Nanobody replacements at a helical surface of QsdR

The nanobody covered a mostly helical surface on the C-terminal domain of QsdR, a TetR-family protein from Actinomycetes. Leucines, valine and alanines formed nonpolar patches there, interspersed with charged and polar side chains. All structures and binding outcomes described here were computed, not measured.

Target sequence: MSATPADAYAAATRTYLAGQRLDMRQLAGELGVSRNTLYRWTGGRERLIQDVAWALSDAVIADIWSRTARRRGSSRLLEALRQYVVTIVESSALQSFVRNETQTALRLLTSRGPFQDRLVDRVRSLIDEEAARGDWRPRSDTGVLAYGIVRLIEGFVYNDATLQDDPAVDDALAVIRLLLT

Starting nanobody, numbered sequentially rather than by an antibody scheme: QVQLQESGGGLVQAGGSLRLSCATSTHIDDFFAMAWFRQAPGKEREFVAVLVGSIDFTDYANSVKNRFTISRDNAKNTVYLQMNSLKPEDTAVYYCAADRFKLEPWDPNSYRNWGQGTQVTVSS

Here is the predicted structure of the unmutated complex.
């Protein structure tokens, strides 16, 4: 059967998770489509990488959030963010991407753009959801809090932790705790 | 804690087909990775196939690609491995494995829940 856009995203996900560089010519050849077709389906290499990285992060966040529901207030948010940060730090796929394509990885994952915007919106939605449960409330604007948390993760995790053997995850979480309590 | 039980193994001639089933003790949400591994005598356990519903992801070992298909029936709490065009090299004990997805779904260490295995034997 003919390849579809979903096949392109699945193959890109496999390549990313395997720690391999995404080569658009090779991917088009594997799928039996032209490079022009692949570009139309995905928006290009960098957009495809951002979409894959987001889909993975969103799924990880959704799972963590479902598993922390018995906690309340800032405790739930802190535990969820801790688990997310640990997952990111321990990801061999992300470590490979950052090490092999450092400038691209930092630009796509830690700068203004579709990935960061989606992550900020997701974190804001978690804060808003937990505040609505009534046991805790944020002490400042939830958009500002979410953005600050994401920027802290970027600084302590992407720039320091994924490029070093001994990540500063505990320090990032200590600052995040101050923001949420 | 999820209990897994494989079935559907047996003896088949080369070129034949088998369908393995893995029954799960409870409903497993879409974030679980459901995988098949196999172990031939004297060899290490090797990855065969994986499915992760939450990201619409499936993958296969190169040796089985286009011959094997992993699928899931949530209504029956069952994961399947359809094995077509079987070769003597496919002879092994096949294991079903499951755990929450940990971003390395090909690694047997990513899984804490395992079945006891089912023997598949492909004669020449």

In the first template, Phe31 of CDR1 lay against target Asp63. In CDR2, Ile55 met target Leu56, Phe57 covered target Thr13, Arg14 and Leu17, and Asp59 formed a salt bridge with that arginine. In CDR3, Arg100 paired with target Asp63 and Glu104 hydrogen-bonded to target Ser92, while Phe101, Leu103 and Trp106 supplied nonpolar contacts.

Predicted affinity following Phe31Leu/Trp106Phe turned out higher, and this mutant became the template. Leu31 kept the contact with target Asp63 and added Ala62, while Phe106 covered target Leu17 and Ala18 as tryptophan had. Binder Leu103 moved from target Leu17 to Leu56 and Val60. The smaller side chains may have let the loops settle better, though neither was tested alone.

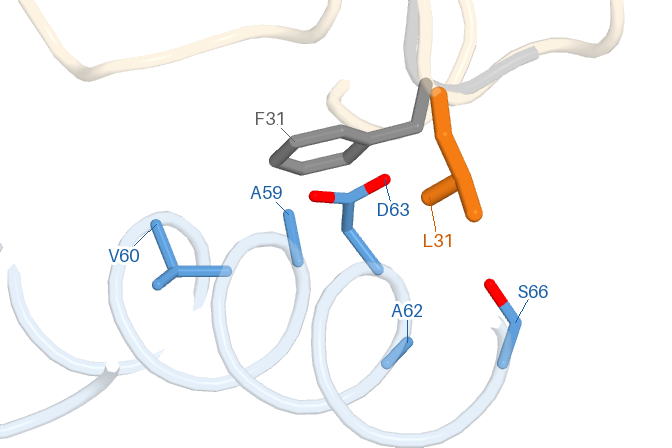
Phe31Leu near target Ala62 and Asp63, with the old side chain gray, the new one orange and target residues blue. Each close-up shows one of several predicted models, with close polar atoms joined by dashes; the text counts only contacts that most of the models share.

With Met34Ile, the complex was predicted to form far less readily. Met34 in CDR1 had no stable target contact, yet the mutant could not be placed reliably. This position usually faces the nanobody core, where a branched side chain may have disturbed support for the loops.

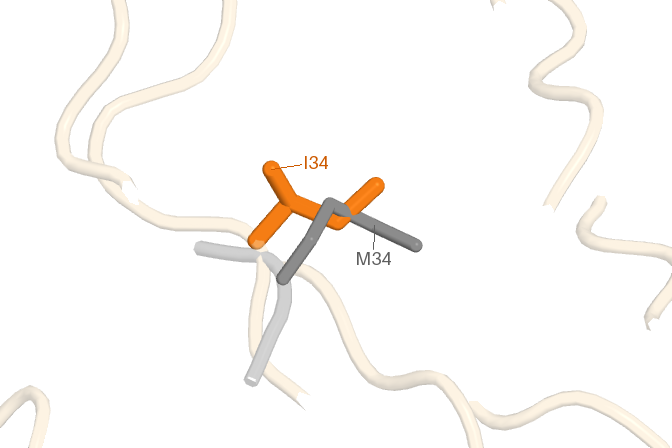
Met34Ile, with no target residue near enough to show.

Against Gly53Arg, the template remained by far the better predicted binder. Gly53 in CDR2 made no lasting contact, and the mutant had no dependable binding mode. The loop may have needed glycine's small size or backbone freedom.

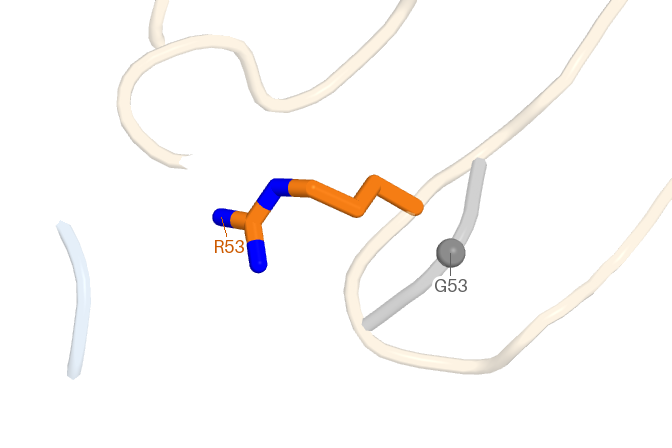
Gly53Arg, with no target residue within drawing range.

For Met34Ile/Lys102Arg, the computed consequence was a large loss in complex formation. Neither original residue held a steady target contact, but the mutant's placement became uncertain. Met34Ile had already caused such a loss alone, so the part played by the CDR3 replacement was unclear.

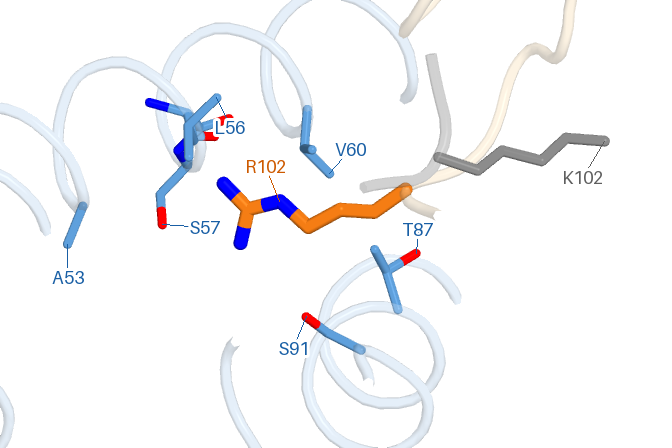
Lys102Arg with target residues including Leu56, Val60, Thr87 and Ser91.

Lys102Arg alone greatly hindered predicted binding. It preserved the positive charge at a position with no regular target partner, yet no convincing complex emerged. The contacts did not explain this.

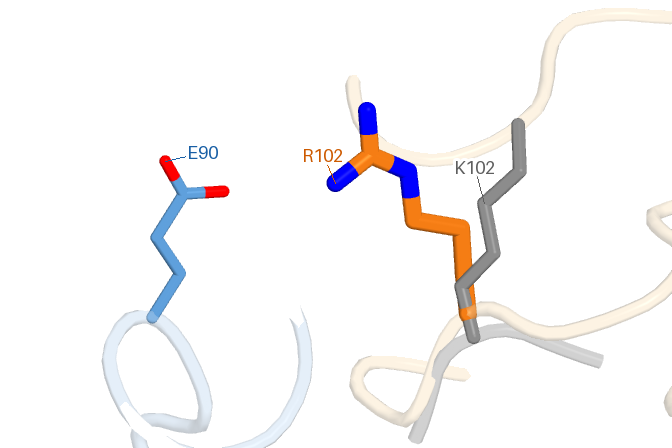
Lys102Arg near target Glu90.

As for Ile28Leu/Val52Ile, the nanobody was predicted to bind worse. Position 28 in CDR1 stayed off the target, and the larger Ile52 in CDR2 only grazed target Leu17. Binder Phe32 gained contacts with target Ala59 and Val60, but Leu31 and Arg100 lost theirs with target Asp63, salt bridge included. The new packing apparently did not repay that loss.

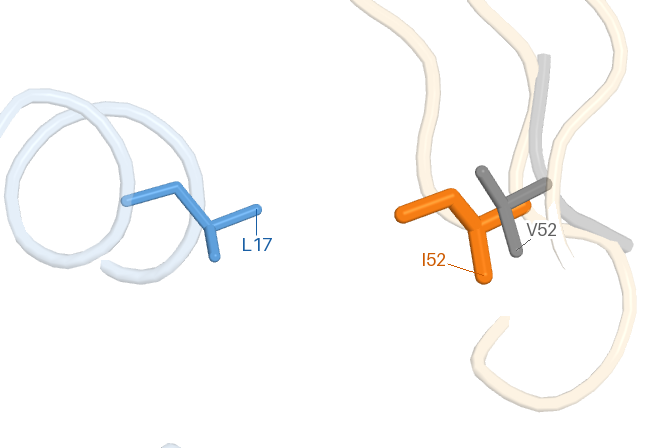
Val52Ile beside target Leu17.

Modelled affinity after Arg100Lys/Leu103Met was far lower. Arg100 had bridged to target Asp63 and lain against Arg67, while Leu103 had sat among target Leu56, Val60 and Thr87. The mutant found no reliable position. Charge and nonpolar character were conserved, suggesting that shape mattered at one or both sites.

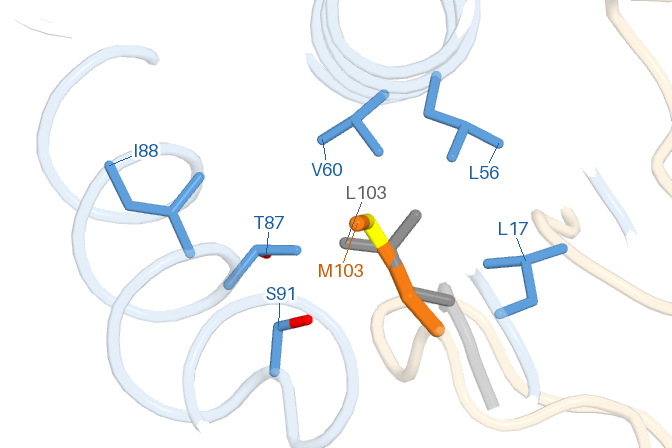
Leu103Met among target Leu56, Val60 and Thr87.

With Ser54Asp/Pro105Ile, the complex was expected to form much less readily. Ser54 had brushed target Ala59 and Pro105 had rested on target Leu17, whereas the mutant's contacts could not be assigned. An added acid near target Asp63, or CDR3 losing proline's rigidity, could have been responsible.

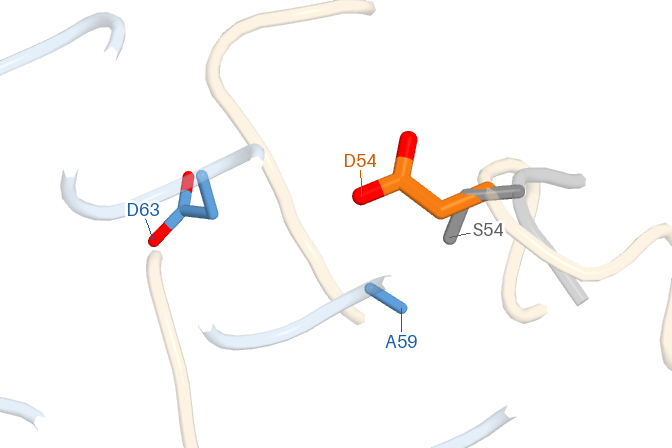
Ser54Asp near target Ala59 and Asp63.

Leu31Ile/Thr58Glu roughly matched the template in predicted binding and was not carried forward. Ile31 kept target Asp63 and exchanged Ala62 for Ala59. Glu58 just reached target Arg14, which Thr58 had not steadily contacted, and binder Lys65 no longer sat near that like charge. The added acid formed no salt bridge.

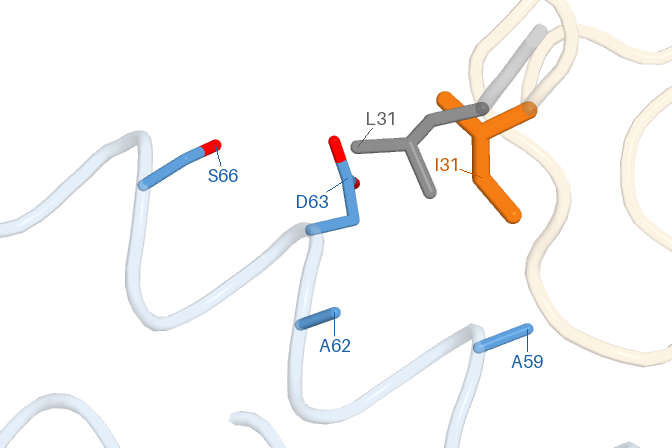
Leu31Ile near target Ala59, Ala62 and Asp63.

Leu103Ile brought a large predicted loss in complex formation. Leucine had fitted against target Leu56, Val60 and Thr87, but its isomer left the nanobody without a trustworthy placement. Branching next to the backbone probably suited this patch, or the loop, poorly.

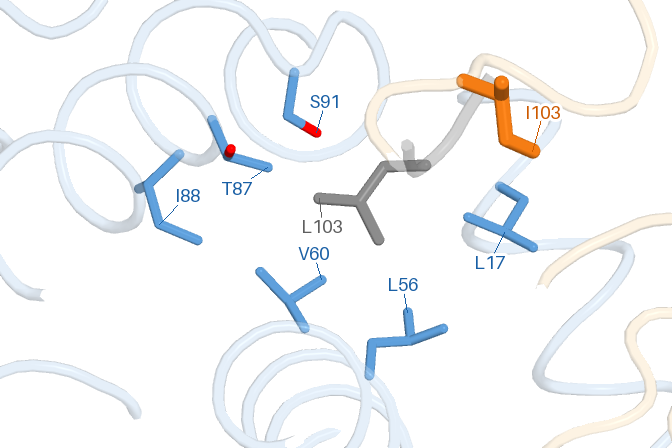
Leu103Ile laid onto the template's pose, near target Leu56, Val60 and Thr87.

Leu31Ser/Asp56Tyr strongly hindered modelled binding. Leu31 had covered target Ala62 and Asp63, and binder Asp56 had skimmed target Ala10; no clear interface remained. Serine offered less packing surface and tyrosine added bulk to CDR2, and either may have contributed.

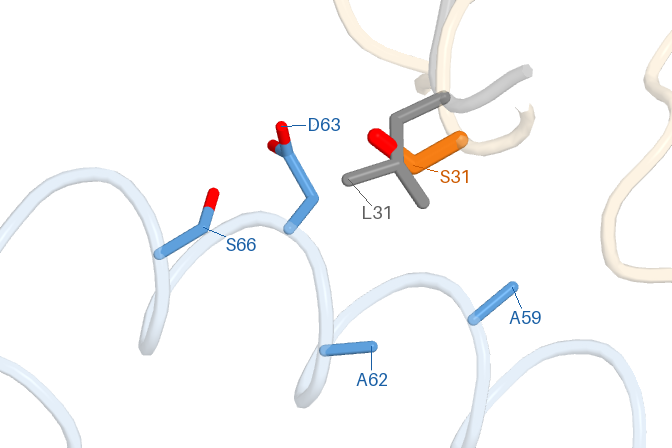
Leu31Ser near target Ala62 and Asp63.

With Phe57His/Leu103Met, the nanobody ended up a far worse predicted binder, of uncertain orientation. A smaller, more polar ring replaced the one over target Thr13, Arg14 and Leu17, and a flexible chain replaced the leucine at target Leu56, Val60 and Thr87. Methionine had now appeared in two large losses, though never alone.

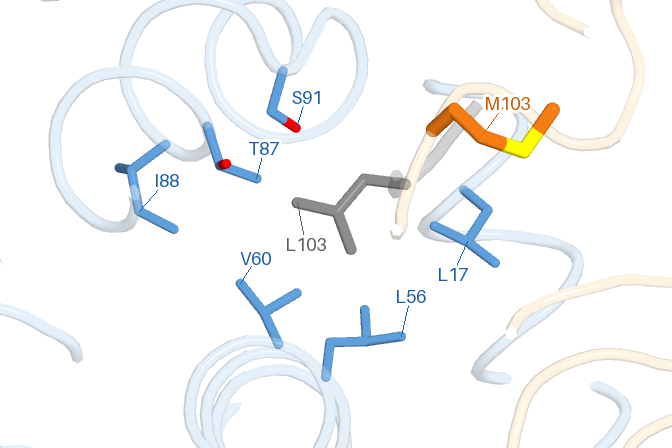
Leu103Met overlaid on the template's pose, near target Leu56, Val60 and Thr87.

Computed affinity following Asp59Glu/Pro105Leu came out much lower. Glu59 retained the salt bridge to target Arg14, while Leu105 kept little of proline's contact with target Leu17. Binder Arg100 gained a hydrogen bond to target Ser66, and Phe101 reached target Ala59 and Val60. These shifts suggested an unfavorable rearrangement of CDR3, although the two replacements were not separated.

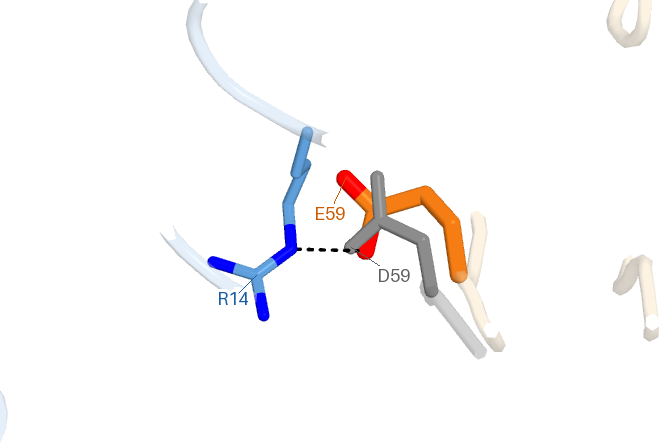
Asp59Glu beside target Arg14.

With Leu31Arg/Asp59Glu, the complex was predicted to form more readily, and both replacements entered the template. Arg31 lost target Ala62 but stayed against Asp63, where its positive charge may have been welcome even without a salt bridge. Glu59 lay against target Arg14 but lacked the bridge that aspartate had made.

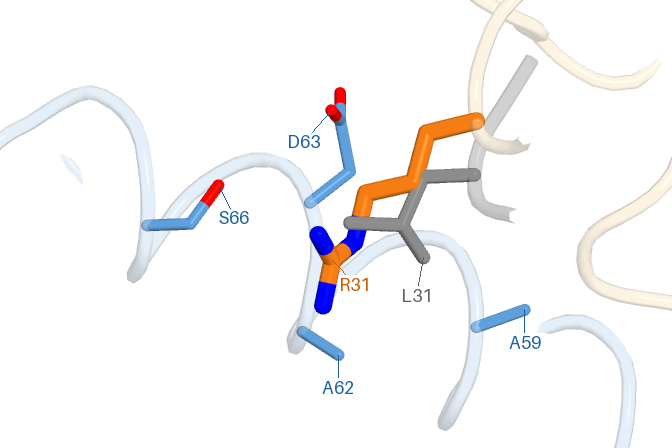
Leu31Arg near target Ala62, Asp63 and Ser66.

The reversion Glu59Asp outperformed the template in predicted binding and replaced it. Aspartate touched target Arg14 as glutamate had, without restoring the bridge, so the contacts left the gain unexplained. The preference for aspartate implied that Arg31 had driven the preceding improvement.

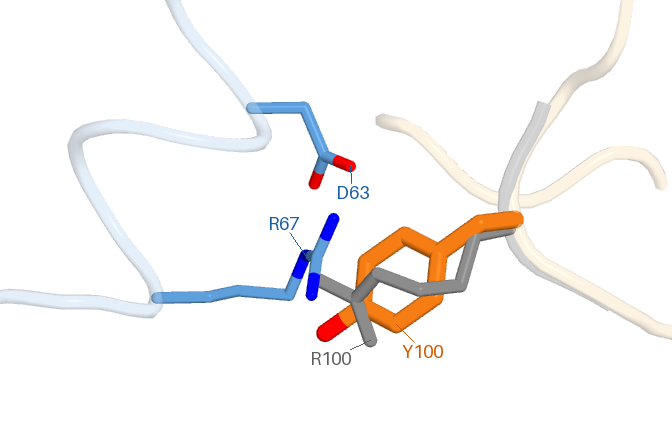
Arg100Tyr laid onto the template's pose, near target Asp63 and Arg67.

That reversion came after another mutant of the Arg31/Glu59 template, Phe57Leu/Arg100Tyr, whose computed consequence was a large loss in complex formation. It removed the aromatic ring over target Thr13, Arg14 and Leu17 and the charge paired with target Asp63. Either loss might explain why no credible complex remained, and only the reversion was kept.

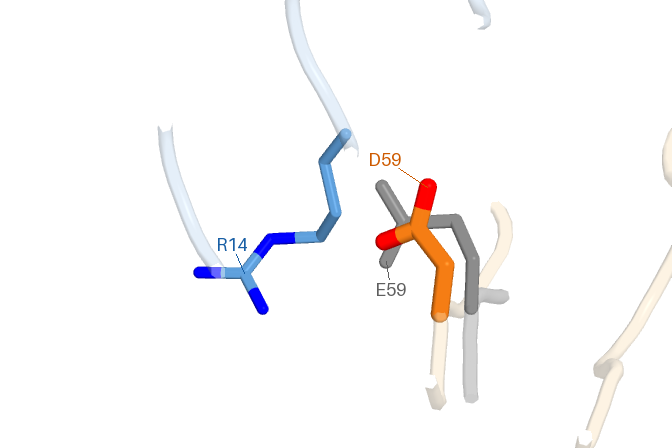
Glu59Asp beside target Arg14.

Ile28Leu/Asp59Ser helped predicted binding and became the template. Leu28, like isoleucine, had no steady target contact. Ser59 stayed against target Arg14, which gained a hydrogen bond to the backbone of binder Thr58. A small neutral neighbor may have let the arginine approach that backbone, though an indirect effect of Leu28 could not be excluded.

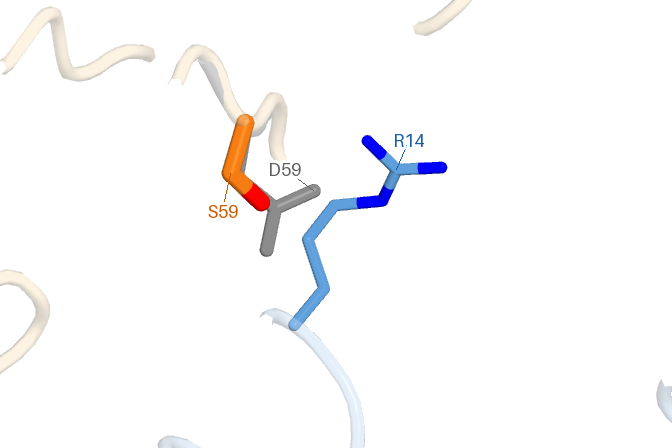
Asp59Ser beside target Arg14.

As for Phe57Tyr/Phe101Arg, the nanobody was expected to bind far worse, and its position was unresolved. Tyrosine added a hydroxyl to the ring over target Thr13, Arg14 and Leu17, while arginine put a charge where Phe101 had met target Leu56. Burying either polar group could have been costly.

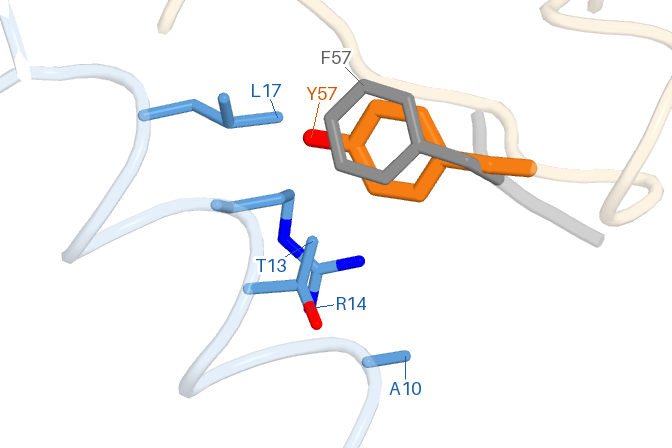
Phe57Tyr laid onto the template's pose, near target Thr13, Arg14 and Leu17.

The best design overall carried Ile28Leu/Phe31Arg/Asp59Ser/Trp106Phe. It was predicted to bind far better than the starting nanobody, through a confidently modelled interface.

Final sequence: QVQLQESGGGLVQAGGSLRLSCATSTHLDDRFAMAWFRQAPGKEREFVAVLVGSIDFTSYANSVKNRFTISRDNAKNTVYLQMNSLKPEDTAVYYCAADRFKLEPFDPNSYRNWGQGTQVTVSS

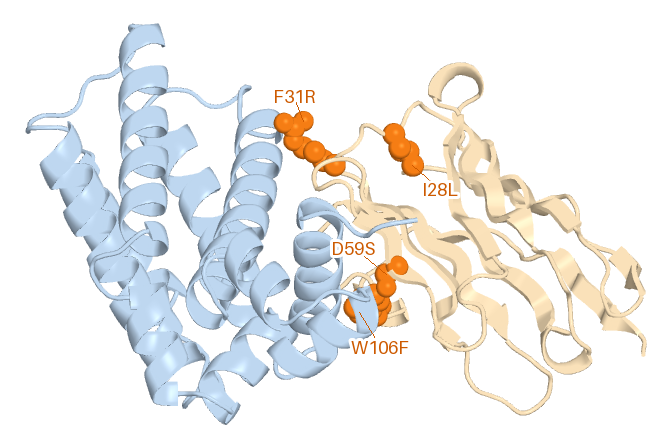
The final complex, with the target pale blue, the nanobody pale orange and side chains that differ from the start as orange spheres.

The predictions favored closely fitted nonpolar side chains: binder Phe57, Pro105 and Phe106 around target Leu17, Phe101 on target Leu56, and Leu103 among target Leu56, Val60, Thr87 and Ser91. Polar anchors came from binder Arg100 at target Asp63 and from Glu104, which was never varied, at target Ser92. There was more latitude at binder position 31, where arginine was favored beside target Asp63, and at position 59, where serine served beside target Arg14 without a salt bridge.

The predictions argued against the binder replacements Met34Ile, Gly53Arg, Lys102Arg and Leu103Ile, each very costly alone, even though three looked conservative and three lay at positions without steady target contact. Replacing binder Phe57, Arg100, Phe101 or Pro105 also accompanied large predicted losses, but only in paired replacements, so their individual importance remained an inference.